# Refining a minibinder against a DUF4249 family protein

The target was a DUF4249 family protein from Bacteroidota, possibly a single domain of it, and the binder was a 63-residue miniprotein.

Target sequence: MKKLISLWLILIVFASCKKHSDYQLRILIRNGTDSLLTVTLYPKPDNMRIGKYIYSDIFQVYKDTTFAPDARLGSELFVTKDISIEPHLLAARIFDSIHVKLSSGKTLFRFSPSGAINYPKNLFTDRSAWVYEKNRFELVKMWRDYYIESDDYIFVFTGGN

Starting binder sequence: MKKRKVKSKQIIQFKLNGKKIEAHITAFEDGDDVDVDLYGDIDDYDEAEEKAIEIYREAMKNQ

The site consisted mostly of strands and their adjoining loops. The binder's first strand paired with target R72 and G74, its second and third strands faced target R26, F137 and L139, and its helix reached target D70 and L73.

Structures and outcomes alike were inferred from computed models, not measured. Each step applied substitutions to the best binder so far, called the incumbent.

## Step 1: E22Q+E58D

The predicted consequence of E22Q+E58D was weaker binding. Binder E22, on the second strand, had formed a salt bridge with target R26 and packed on target F137, while lying near the target's acidic E76 and D152. Glutamine removed the charge behind both attraction and repulsion. In the helix, binder E58 had only grazed target R72. The variant could not be placed reliably, so its contacts were unknown.

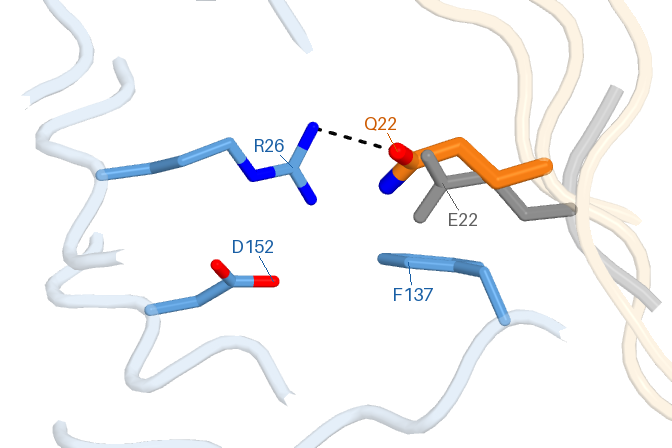
E22Q with target R26, F137 and D152, showing the old side chain in gray, the new one in orange and target residues in blue. Dashes in these pictures mark polar contacts in a single prediction; the text counts only contacts that most of the models share.

## Step 2: Q10N+M60V

The takeaway for Q10N+M60V was a large improvement in predicted binding. On the first strand, binder Q10 had hydrogen-bonded to the backbone of target T66, whereas the shorter N10 rested on target Y62. In the helix, M60 had only brushed target A68, but V60 also packed on that tyrosine.

The pose shifted, bringing binder E58 and A59 against target F67. Gathering compact side chains around these aromatic rings plausibly helped, although neither substitution was tested alone. This variant became the incumbent.

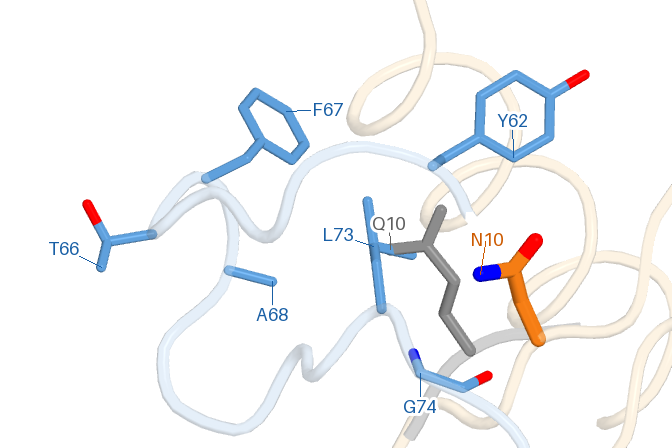
Q10N with target Y62, T66, F67 and L73.

## Step 3: E22Q+Y39A

On a quick assessment, E22Q+Y39A seemed to hurt predicted binding severely. Binder E22 again lost the charge that paired it with target R26, and alanine removed the third-strand ring that had lain against target F137 and L139. No dependable pose emerged, perhaps because salt bridge and hydrophobic packing were withdrawn together.

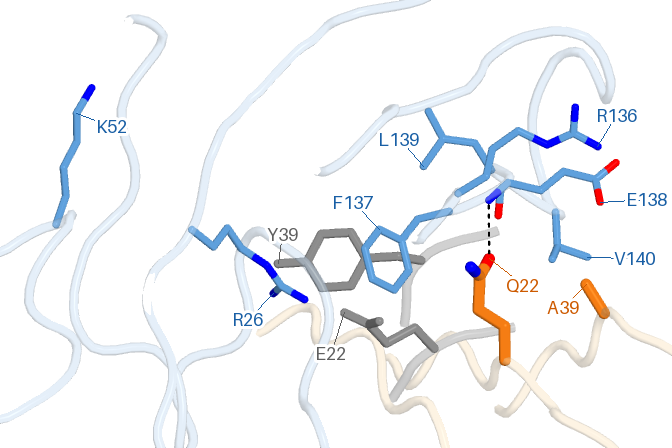
E22Q+Y39A with target R26, F137 and L139.

## Step 4: K9H+E22D

Carrying K9H+E22D, the binder was predicted to bind far worse than the incumbent. Binder K9, on the first strand, had lightly touched target S56, F59, Q60 and S75. Aspartate kept the charge at binder position 22 but was shorter by one methylene, possibly too short to reach target R26. With the pose unresolved, the histidine could equally have been responsible.

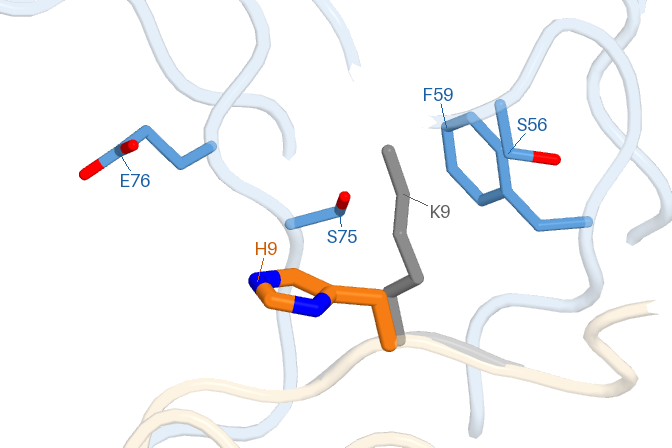
K9H, laid onto the earlier design's pose, with target S56, F59 and S75.

## Step 5: I11F+E22G

As for I11F+E22G, the binder ended up with much weaker predicted binding. Binder I11 had paired its backbone with target G74 and packed on target E76. Phenylalanine added bulk there, while glycine removed the side chain that met target R26. Both changes also tend to lower strand propensity, which may help explain why no convincing pose was found.

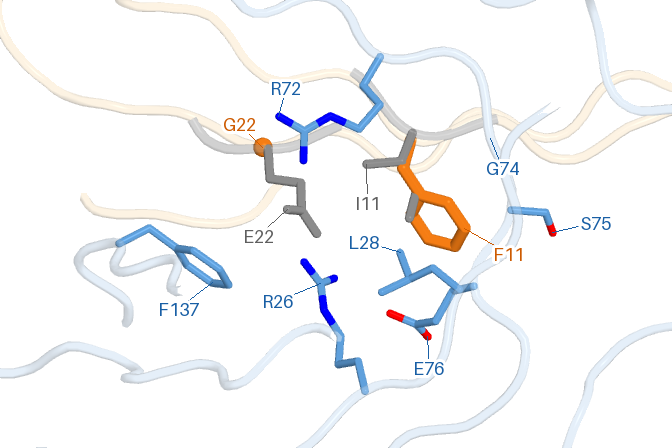
I11F+E22G, laid onto the earlier design's pose, with target R26, G74 and E76.

## Step 6: N10D+A59V

N10D+A59V led to a large loss of predicted binding. Aspartate put a charge where the binder's neutral N10 had met target Y62. Valine introduced a branched side chain, less suited to a helix, where binder A59 had fitted against target F67 and L73. Buried charge or crowding might have been the cause, but the pose was too uncertain to tell.

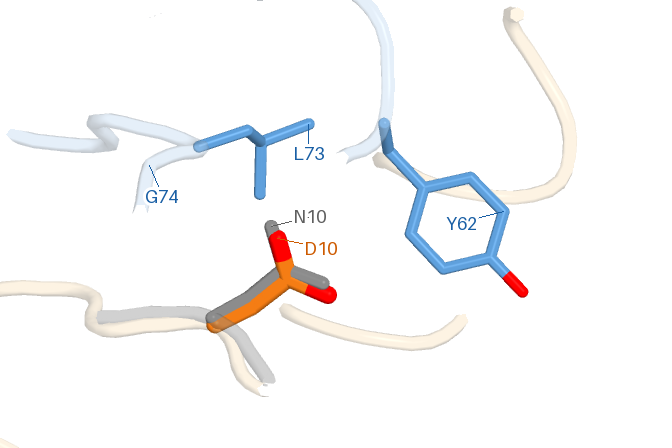
N10D, laid onto the earlier design's pose, with target Y62, L73 and G74.

## Step 7: Y56F+Q63K

The takeaway for Y56F+Q63K was improved predicted binding. Binder position 56, in the helix, packed on target Y62 with or without its hydroxyl. At the binder's C-terminus, Q63 had contacted target Y62 and hydrogen-bonded to the backbone of target K63. The new lysine lost that bond and lay against target L36 and Y62. A more hydrophobic contact may have helped, but the contributions could not be separated. Both substitutions were carried forward.

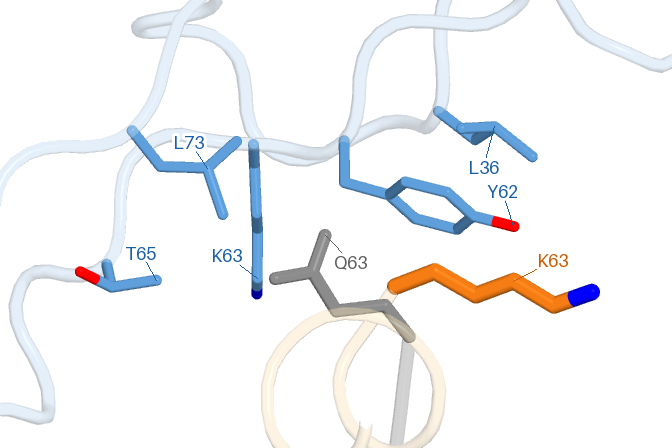
Q63K with target L36, Y62 and K63.

## Step 8: K7A+E22K

In brief, K7A+E22K appeared very damaging to predicted binding. Binder K7, on the first strand, had packed on target Q60 and paired with its backbone. Alanine could in principle keep the pairing, though little of the packing. Lysine at binder position 22 might have suited target E76 and D152, but it replaced attraction to target R26 with likely repulsion. The complex had no trustworthy pose.

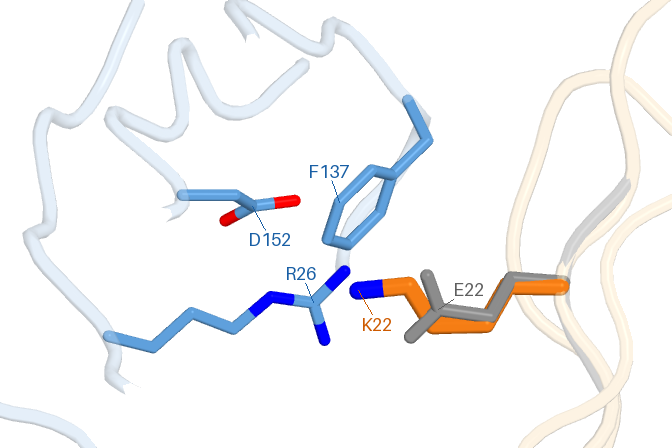
E22K, laid onto the earlier design's pose, with target R26, F137 and D152.

## Step 9: I11D+A59R

With I11D+A59R, the binder was expected to bind worse than the incumbent. Binder D11 hydrogen-bonded to target S75, but its backbone paired with target R72, where I11 had paired with G74. Binder R59 formed a salt bridge with target D70, replacing alanine's light contacts around target F67 and L73. The pose shifted, and binder K7 changed backbone partner from target Q60 to T66. The new polar contacts apparently did not repay the altered strand alignment.

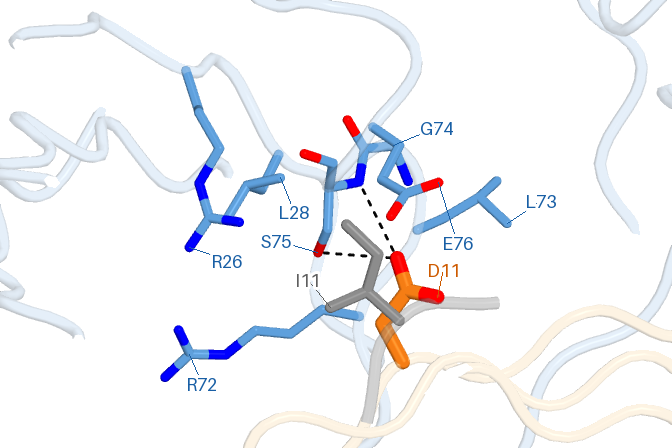
I11D with target R72, G74, S75 and E76.

## Step 10: N10L+N62Q

As for N10L+N62Q, predicted binding ended up weaker. Binder N10 had packed on target L73, whereas leucine packed on target Y62. Near the helix end, binder Q62 made fuller contact with target K63 than asparagine had. However, the binder's F56 and K63 both lost their packing on target Y62, suggesting that leucine competed with them for the ring.

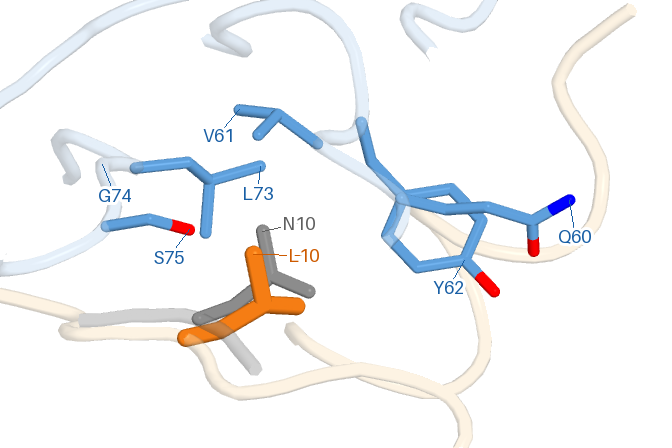
N10L with target Y62, L73 and G74.

## Step 11: I53L+K63Q

The predicted consequence of I53L+K63Q was stronger binding. The restored binder Q63 kept lysine's packing on target L36 and Y62 and added a hydrogen bond to the L36 backbone. Binder position 53 made no consistent target contact with either residue, so leucine could have acted indirectly, perhaps by favoring the helix. Binder Y39 gained packing on target L139, while binder I55 left target A71.

This variant became the incumbent. Because position 63 was glutamine again, the net gain since step 2 belonged to Y56F and I53L together.

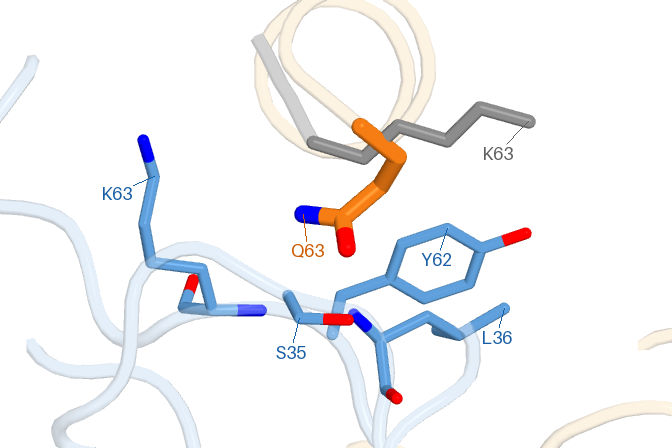
K63Q with target S35, L36, Y62 and K63.

## Step 12: V6L+Q63N

For V6L+Q63N, the takeaway was a decline in predicted binding. In the loop before the first strand, binder V6 had packed on target S56, whereas leucine met target F59. Binder N63 still touched target L36 and Y62 but lost the hydrogen bond to the L36 backbone, plausibly through its shorter reach. Binder N10 also lost its packing on target L73.

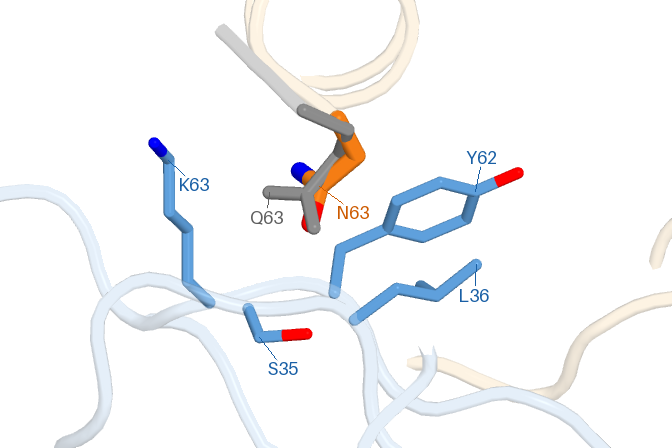
Q63N with target S35, L36, Y62 and K63.

## Step 13: N10L+I11L

N10L+I11L seemed to harm predicted binding greatly. In this incumbent, binder N10 hydrogen-bonded to the backbone of target Y62, which a leucine side chain cannot do. Binder I11, paired with target G74, gave up the beta-branching that favors strands. No reliable pose was available to test either explanation.

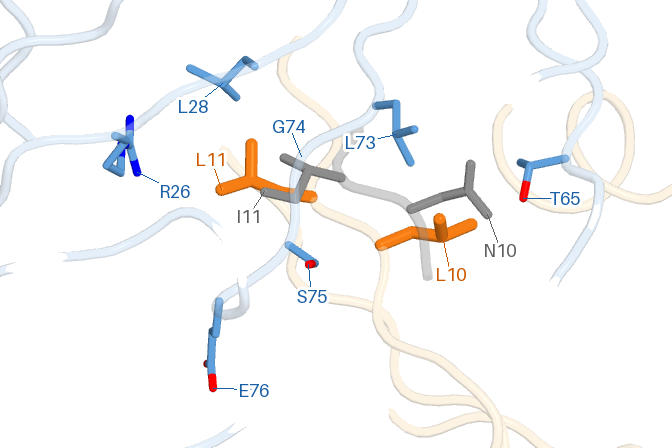
N10L+I11L with target L73, G74, S75 and E76.

## Step 14: R4L+D41G

Carrying R4L+D41G, the binder was predicted to bind about as well as the incumbent. Neither residue at binder position 4, in a loop, touched the target consistently. In another loop, glycine removed the like-charge pairing of binder D41 with target E138 and made a backbone hydrogen bond to that residue. Binder Y39 lost its packing on target L139, possibly offsetting any benefit. The incumbent was retained.

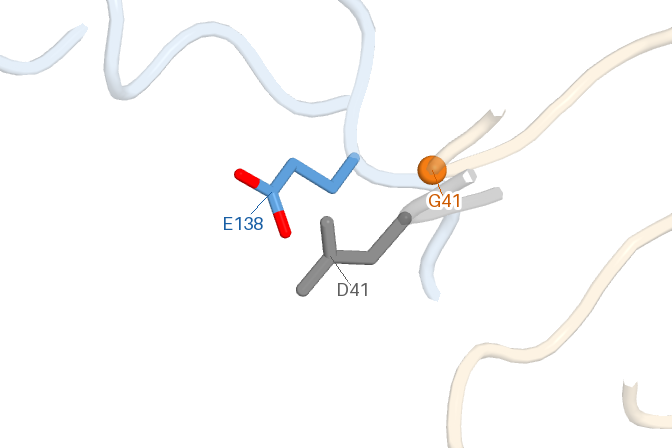
D41G with target E138.

## Step 15: S8N+A59K

As for S8N+A59K, the binder was left with far weaker predicted binding. First-strand S8 had packed on target Q60 and Y62, but N8 met target T66. Binder K59 reached target A68 and P69 and formed a salt bridge with target D70, in a different overall pose. As in step 9, a long basic residue here found that aspartate while the binder moved, hinting that the original fit favored a small side chain.

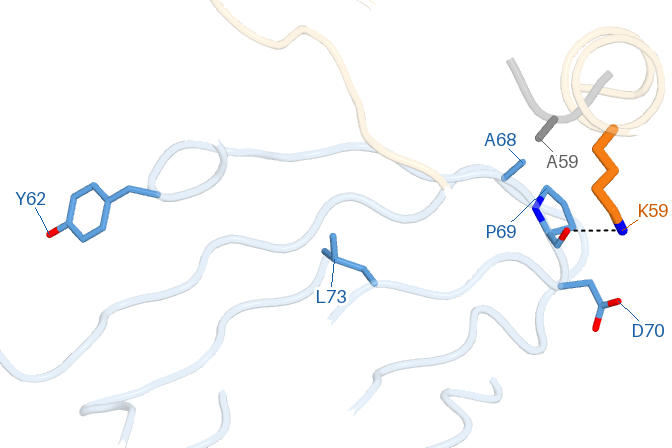
A59K with target Y62, A68, P69 and D70.

## Step 16: Q13F+N62D

Q13F+N62D resulted in sharply weaker predicted binding. Binder Q13, on the first strand, had hydrogen-bonded to target R30 and paired with the backbone of target R72. Phenylalanine did neither and merely skimmed target R26, while binder N10 and I12 lost their packing on target L73. Binder position 62 hardly touched target K63 before or after, so a loosened strand seemed the likelier cause.

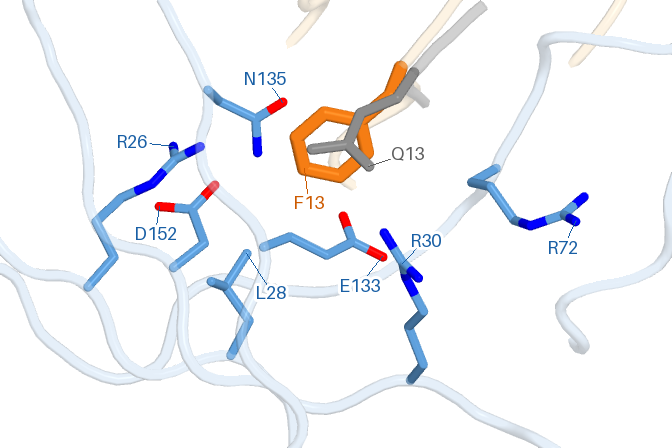
Q13F with target R26, R30 and R72.

## Step 17: N10E+K15E

The takeaway for N10E+K15E was a steep fall in predicted binding. Glutamate replaced the binder's N10 amide, which had donated a hydrogen bond to the backbone of target Y62. Further along the strand, binder K15 had just touched target D70, so reversing its charge risked repulsion. As with aspartate at position 10, no credible pose was obtained.

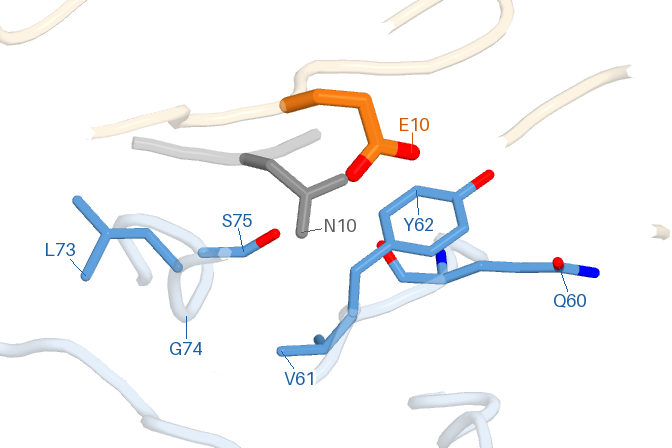
N10E, laid out with target Y62, L73 and G74.

## Step 18: I11F+Q13Y

In short, I11F+Q13Y appeared highly detrimental to predicted binding. The backbone pairing with target G74 and R72 survived. Binder F11 packed on target L28 instead of E76, and binder Y13 hydrogen-bonded to target R26 instead of R30. Both aromatic replacements of Q13 had thus lost the bond to target R30, although these contacts alone did not explain so large a drop.

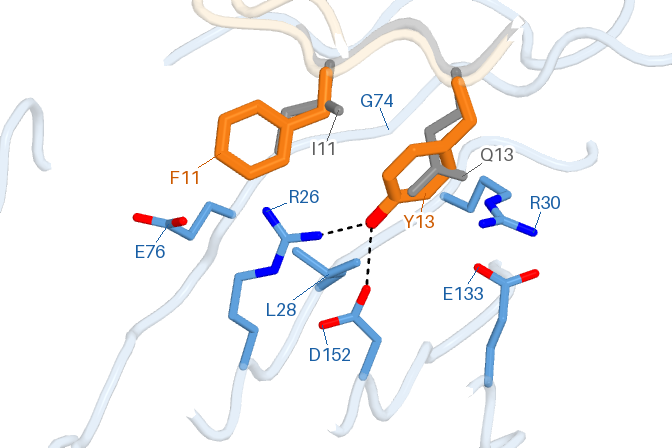
I11F+Q13Y with target R26, L28, R30 and E76.

## The final design

The best design overall came from step 11 and carried Q10N, I53L, Y56F and M60V. It had a confidently modelled interface and was predicted to bind far better than the starting sequence.

Final binder sequence: MKKRKVKSKNIIQFKLNGKKIEAHITAFEDGDDVDVDLYGDIDDYDEAEEKALEIFREAVKNQ

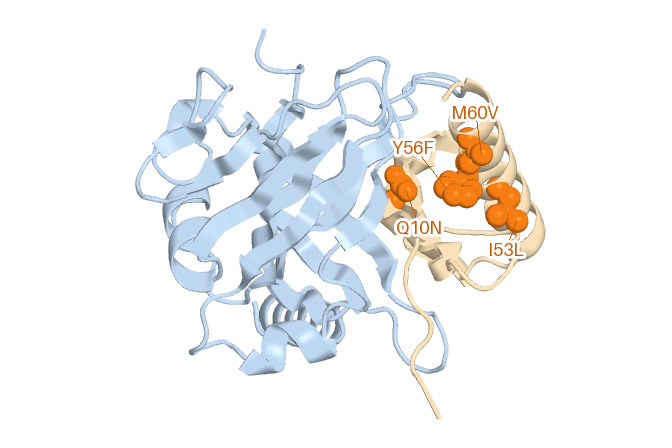
The whole final complex, with the target in pale blue, the binder in pale orange and side chains that differ from the start as orange spheres.

## What this target wants from a binder

The predictions favored a first strand whose backbone paired with target Q60, G74 and R72. Along it, they favored a small neutral amide at binder position 10, isoleucine at 11, and glutamine at 13 to reach target R30. Target Y62 served as a packing center for binder S8, F56, V60 and Q63, with that last glutamine long enough to bond to the backbone of target L36. Across the sheet, binder E22 supplied a salt bridge to target R26, and binder Y39 a ring against target L139.

The predictions disfavored every replacement tried for binder E22, acids or leucine at position 10, aromatic rings at 11 and 13, and larger residues at 59, even those that gained a salt bridge. Since substitutions came in pairs, these preferences remained inferences. Overall, the models favored preserving the strand alignment and fitting uncharged side chains closely around target Y62.